Nanobody variants against a Spx/MgsR family transcriptional regulator

The target is a transcriptional regulator of the Spx/MgsR family: MSYLFVEYPKCTTCKRAKKWLDDHEVDYEDRHIVEKNPTAEELQKWIEKSELPIKKFFNTSGILYKEMNLSQKLKTLSEEEQIELLATNGMLVKRPILVGEDFVLVGFRDEAVWKETLKVNND

The starting binder is a nanobody, numbered sequentially along its chain: QWQLVESGGGLVQAGGSLRLSCTASGFTVSDNVYGWYRQTAGNEREWVAFILNPRTFIYADSVKGRFTISRDNAKNTVYLQMNSLKPEDTAVYYCAANGKYQISMSWGQGTPVTVSS

Predicted complex (target, then binder):
């Protein structure tokens, strides 16, 4: 089955990840993180499947994150409130996200994690 | 272009109440996140309250139980009911909004609130 690749086309990290997926002939559905932003239900499932802290799903370097002063305020919010906040605007969500049957990967800092998770060949 | 206009600020005695209003134009209230910030001189704007969606309201710890954010979709207006006001609540209060396709917040011009002891 095809993976779900949630990304922002103007983001340089997303462009690198997309090129990497294409170079390794990975099948994926491309989803625009702003125009078709993640829903609260999707985010809840992805966070559980990723086993990552919910903070890893926030775009902490983003303009909107900084303007909302979230670095100091997230700890005062419940997990449900944080998920509802993420669902309001895709620019708050860390990208890219790769969703598979058994995994969710967030961010593309180290392609070795993606390579091991997807078990792709270097051909 | 989004426009946000605040009103309802003024001078009030400690223990008193004020209701701030923020009227939005260029979009509907129900489709956006709305919030209130406040700012004292020389400091960053601090988060006060948000409506994230029709059922989810979040508040800064310093105002919980005293302030209530609400909206009237028919008037495209968001309110901040401020009760049990303290001198520490003295600030310029800003309405803010964010639509799902905006990469940054939209801001009003602010309405000053002074709470005297």
């Amino acid at each position: 089955m095809s993976y779900l690749f949630v990304e922002y086309p103007k983001c340089t990290t997303c462009k690198r990840a997309k090129k990497w997926l294409d170079d390794h002939e990975v099948d994926y559905e491309d989803r625009h993180i702003v125009e078709k932003n993640p829903t609260a239900e999707e985010l809840q499932k992805w966070i559980e499947k990723s086993e990552l802290p919910i903070k890893k799903f926030f775009n902490t370097s983003g303009i909107l994150y900084k303007e909302m002063n979230l670095s100091q305020k997230l700890k005062t919010l419940s997990e449900e409130e944080q998920i509802e906040l993420l669902a309001t605007n895709g620019m708050l969500v860390k990208r890219p996200i790769l969703v598979g049957e058994d995994f969710v990967l967030v961010g593309f800092r180290d392609e070795a994690v993606w390579k091991e998770t997807l078990k792709v060949n270097n051909d | 272009q989004w426009q946000l206009v605040e009103s309802g600020g003024g001078l009030v005695q400690a223990g008193g109440s004020l209701r701030l209003s923020c009227t939005a134009s260029g979009f509907t209230v129900s489709d956006n996140v709305y919030g209130w910030y406040r700012q004292t001189a020389g400091n960053e704007r601090e988060w006060v309250a948000f409506i994230l969606n029709p059922r989810t309201f979040i508040y800064a710890d310093s105002v919980k139980g005293r302030f209530t954010i609400s909206r009237d979709n028919a008037k495209n207006t968001v309110y901040l009911q401020m009760n049990s006001l303290k001198p520490e609540d003295t600030a310029v209060y800003y309405c803010a909004a964010n639509g799902k396709y905006q990469i940054s917040m939209s801001w009003g011009q602010g309405t000053p609130v002074t709470v005297s002891s």

All structures and binding outcomes here are computer predictions, not measurements.

1. What happens when the binder's framework residue F50, which rests against target M68, undergoes the replacement F50L? Computed binding goes down sharply, and no reliable pose emerges. Leucine probably cannot fill the space that the aromatic ring occupies beside the methionine. The starting design remains the incumbent, the best so far.

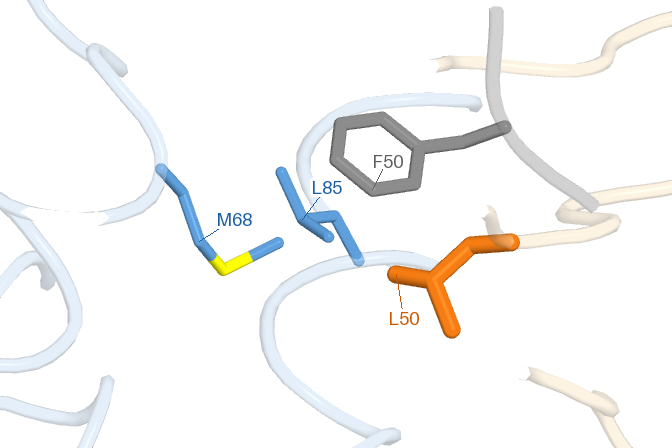
F50L is shown near target M68 and L85, with the old side chain gray, the new one orange and target residues blue. Dashes in these pictures mark polar contacts in a single prediction; the discussion ignores those that don't recur across predictions.

2. How does I103R fare in the binder's CDR3, where isoleucine touches target M91? Predicted affinity is about the same, so the incumbent stays. Arginine keeps the M91 contact and hydrogen bonds to target Y8, but the nearby positive charge of target K10 may cancel that gain.

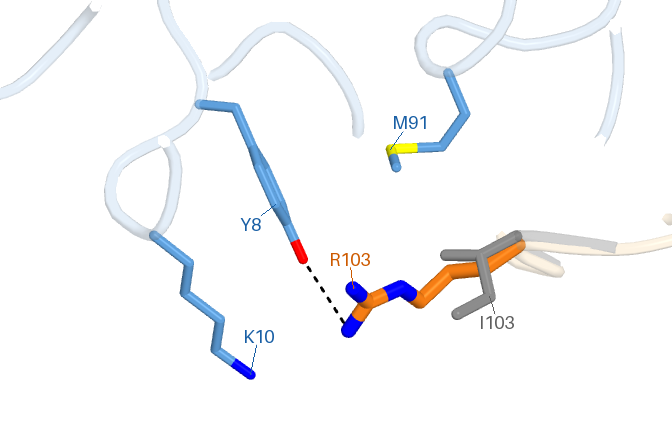
I103R is shown with target Y8, K10 and M91.

3. Binder T56 in CDR2 touches target E84, while M105 in CDR3 lies against target L64, E67 and M68: what do T56N and M105Y do together? Predicted affinity decreases greatly. The binder cannot be placed with confidence, and neither replacement can be blamed separately.

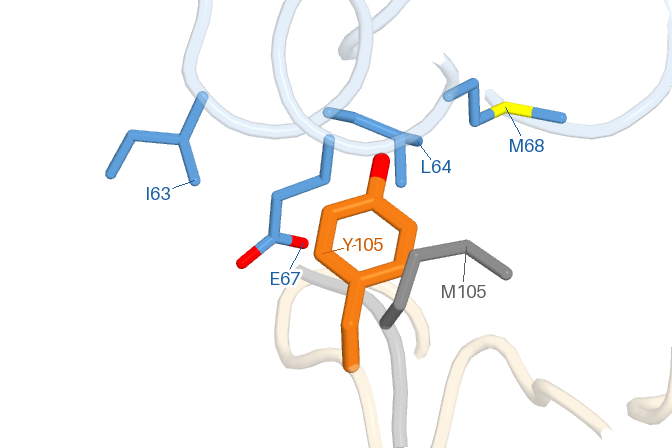
M105Y is laid onto the earlier pose beside target I63, L64, E67 and M68.

4. What if M105L, at that same helical patch, accompanies V33T in CDR1, where valine meets target T88? Computed binding goes far down. Leucine retains target L64 and E67 but loses M68, and threonine only grazes M68 and T88. Binder L52 and T56 also lose their packing against target E84. Looser packing at either edited site could be responsible.

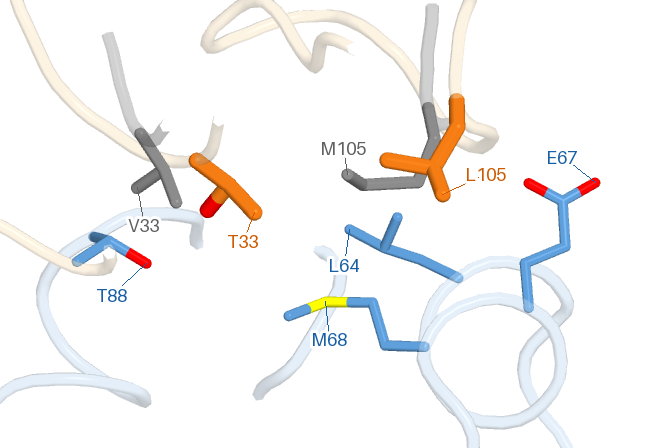
M105L and V33T appear with target L64, E67, M68 and T88.

5. Binder N53 in CDR2 hydrogen bonds to target E84, so what follows from N53H? A large decrease in predicted affinity follows, with no dependable pose. Histidine can also donate a hydrogen bond, but its bulkier ring may not suit the geometry here.

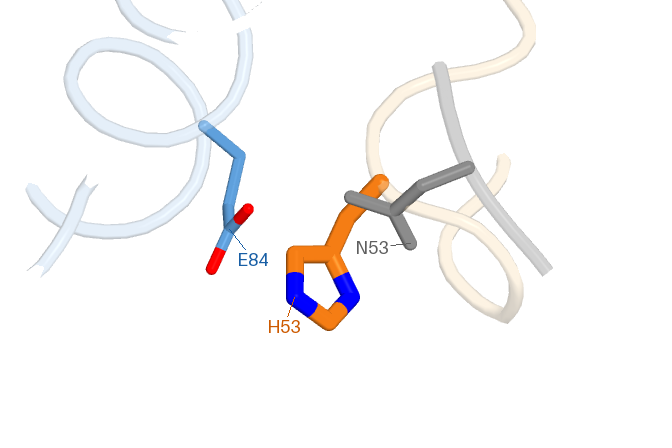
N53H is overlaid on the earlier pose near target E84.

6. What does S104D do in CDR3, where serine only brushes target I63, L64 and E67? Computed binding goes down steeply. There is no trustworthy pose to inspect, though a negative charge near E67 would plausibly be repelled. Even a position with little contact can restrict which side chains fit.

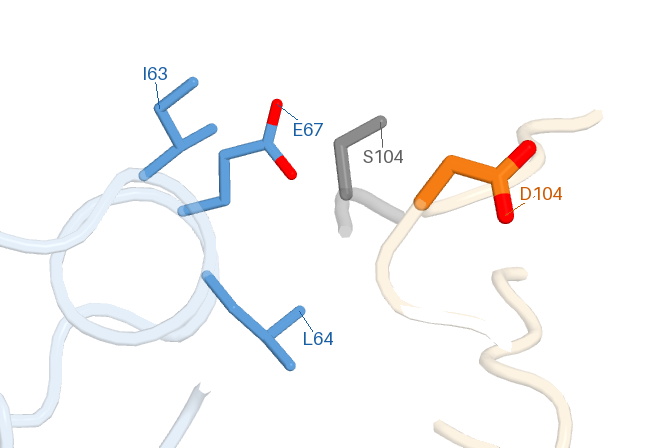
S104D is laid onto the earlier pose beside target I63, L64 and E67.

7. Binder N98 in CDR3 touches target L64 and hydrogen bonds to target N89: how does N98L compare? Predicted affinity increases, and N98L is carried forward. Leucine gives up the hydrogen bond and packs against both residues. Nonpolar contact beside L64 seems worth more than a polar bond that must compete with water.

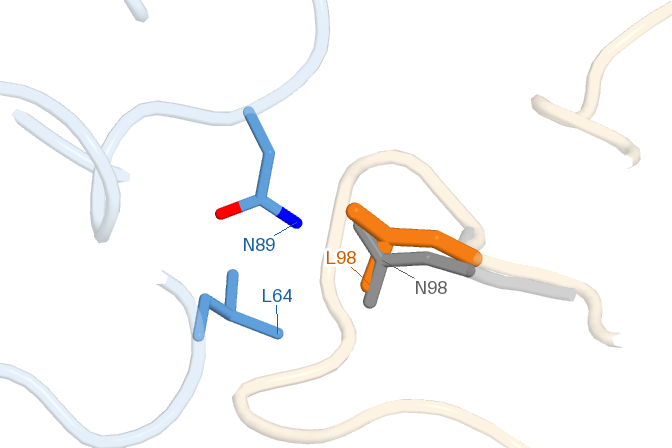
N98L is shown with target L64 and N89.

8. What comes of pairing L52D, at a CDR2 leucine lying against target E84, L85 and T88, with I103Y, at the binder's contact with target M91? Computed binding goes down heavily, leaving no credible pose. Aspartate would remove nonpolar surface and bring negative charge toward E84, a plausible cause, although the tyrosine may also contribute.

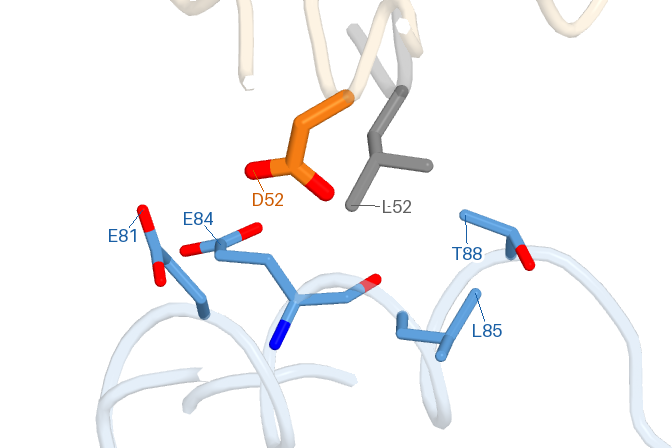
L52D is overlaid on the earlier pose with target E81, E84, L85 and T88.

9. Binder I58 in CDR2 sits against target L77 and E81, so what does moving its side-chain branch through I58L do? Computed binding goes up, and I58L joins N98L in the incumbent. Leucine keeps the same partners. Elsewhere, binder Y37 gains packing and a hydrogen bond with target E67, and the backbone of binder W47 bonds to target N69, while binder M105 loses target M68. The new shape may let the framework settle more closely.

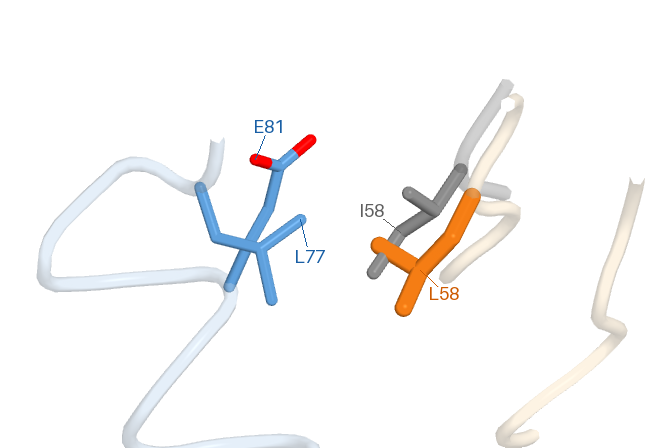
I58L is shown with target L77 and E81.

10. How does T56K fare, placing a positive charge where the binder's threonine touches target E84? Predicted affinity decreases. Lysine reaches target E81 and E84 without forming a salt bridge, and binder Y37 and W47 lose contacts along target E67 to N69. The longer side chain may unsettle the framework with little electrostatic return.

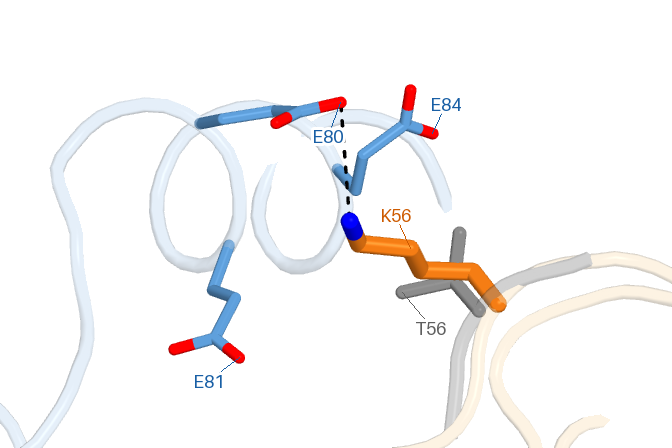
T56K appears beside target E80, E81 and E84.

11. What about T56Y at that E84 contact, together with M105N, where the binder's methionine lies against target L64 and E67? Computed binding goes down a long way. The pose shifts, with tyrosine covering target E84, L85 and T88 while asparagine hardly reaches I63 and E67. Added bulk at position 56, lost nonpolar packing at 105, or both could drive the shift.

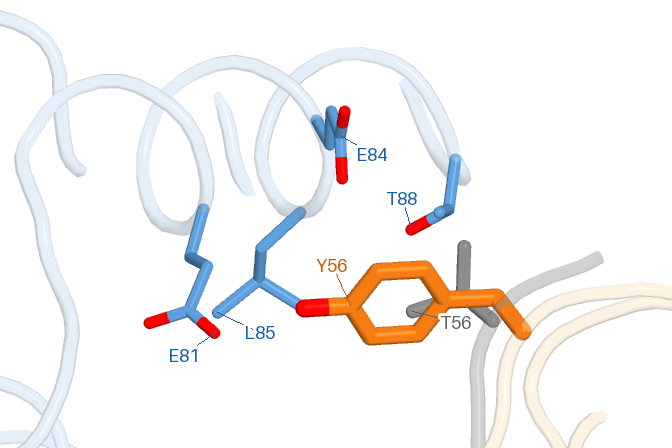
T56Y is shown near target E81, E84, L85 and T88, with the old binder laid onto the new pose.

12. Binder Y34 in CDR1 has no consistent target contact, and I103 touches target M91: what results from Y34M with I103R? Predicted affinity increases, and both replacements enter the incumbent. M34 likewise has no steady contact. R103 packs against target Y8 and M91 and hydrogen bonds to Y8, still near K10, while binder W47 gains target L77. Since I103R alone makes little difference in trial 2, an indirect effect of M34 or of the earlier replacements may matter, but the contacts do not settle this.

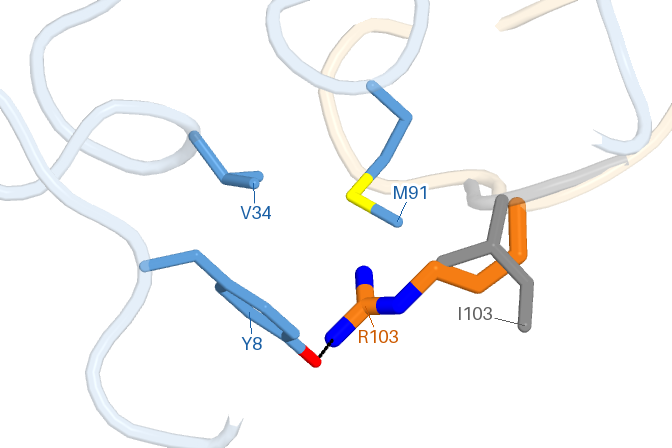
I103R is shown with target Y8, V34 and M91.

13. What happens when M105A alone shortens the binder side chain that meets target L64 and E67? The decrease in predicted affinity is large. Alanine holds no lasting contact, losing even the backbone hydrogen bond to E67, and binder R45 and W47 lose their backbone bonds to target N69. Methionine's packing thus appears to steady the neighboring framework contacts too.

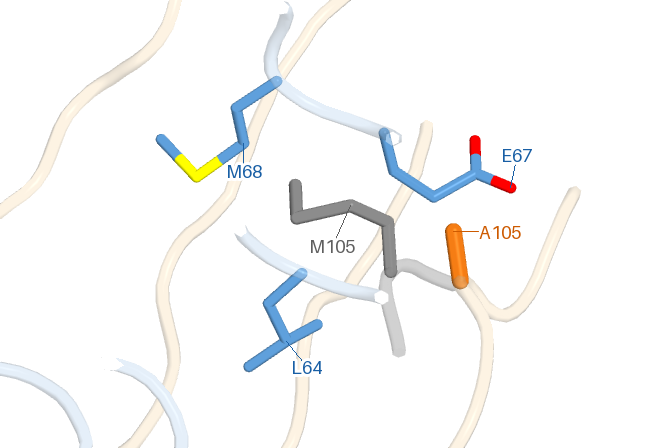
M105A is shown with target L64, E67 and M68.

14. How do R103F and M105K fare, replacing the binder's arginine at target Y8 and M91 and its methionine at target L64 and E67? Computed binding goes down sharply. In a shifted pose, lysine forms a salt bridge with E67 but leaves L64, and phenylalanine only skims Y8. The new charge pair apparently cannot make up for the contacts lost across both sites.

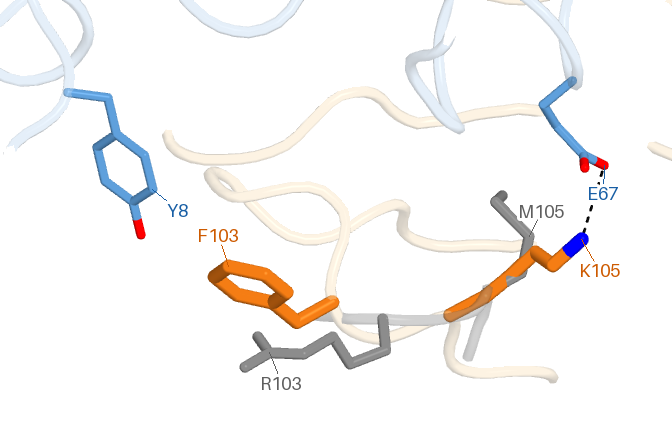
R103F and M105K appear with target Y8 and E67, with the old binder laid onto the new pose.

15. What does N53D do, exchanging the binder amide that bonds to target E84 for an acid of similar size? Predicted affinity decreases greatly. Aspartate loses that bond and touches target T88 instead, while binder R103 loses its bond to target Y8. Charge repulsion is likely, and taken with N53H, the result suggests a need for a compact hydrogen bond donor.

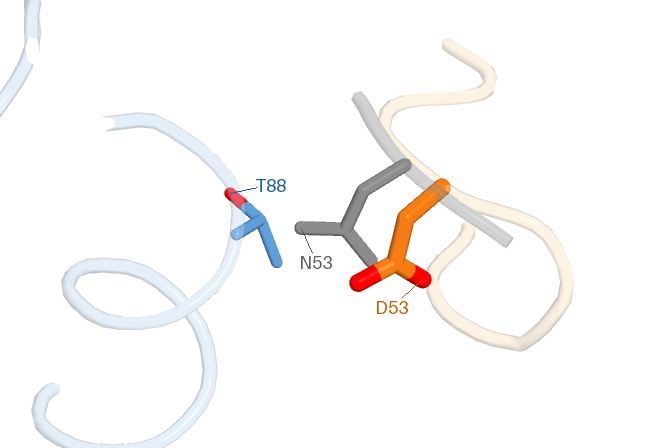
N53D is shown near target T88, with the old binder laid onto the new pose.

16. What if R103I restores isoleucine where arginine meets target Y8 and M91, while M105F puts a ring where methionine meets target L64 and E67? Computed binding is essentially unchanged, and the incumbent stays. Isoleucine keeps only M91. Phenylalanine covers target L64, E67 and M68 and preserves the backbone bond to E67, though binder F50 loses M68. A large nonpolar side chain seems acceptable at 105, at least in this pairing.

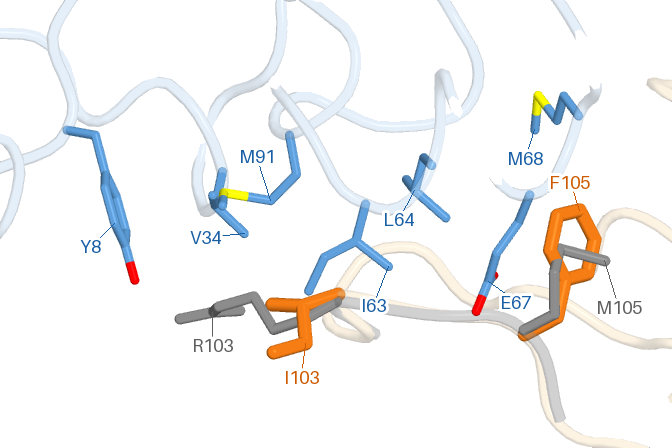
M105F and R103I appear with target residues including Y8, L64, E67, M68 and M91.

The best design overall comes from trial 12 and carries Y34M, I58L, N98L and I103R, with predicted affinity far above that of the start: QWQLVESGGGLVQAGGSLRLSCTASGFTVSDNVMGWYRQTAGNEREWVAFILNPRTFLYADSVKGRFTISRDNAKNTVYLQMNSLKPEDTAVYYCAALGKYQRSMSWGQGTPVTVSS

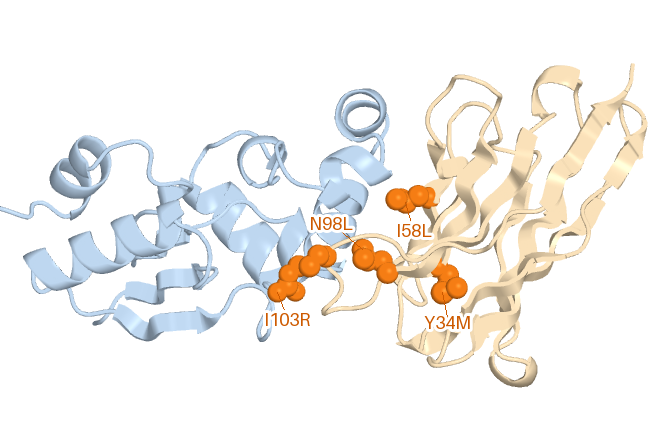
The final complex shows the target in pale blue and the binder in pale orange, with side chains that differ from the start as orange spheres.

Against this target, the predictions favor close nonpolar packing on helical surfaces. Around target L64, E67 and M68, that means binder leucine at 98, phenylalanine at 50 and methionine, or possibly phenylalanine, at 105, supported by framework Y37 and W47. From target L77 to T88, it means leucine at binder 58, with V33, L52 and T56 retained, although 33 and 52 are changed only in paired trials. Polar contacts complete the interface: binder N53 bonds to target E84, and the CDR3 backbone bonds to target N89. Binder position 103 accepts isoleucine or arginine against target M91, with the gain for arginine seen only alongside M34.

The predictions disfavor shrinking binder residues 50 or 105, putting histidine at 53, and placing aspartate near the target's glutamates, as at 53, 104 and perhaps 52. Lysine aimed at those glutamates is no easy remedy, since the variants carrying it at 56 or 105 lose both existing contacts and computed binding.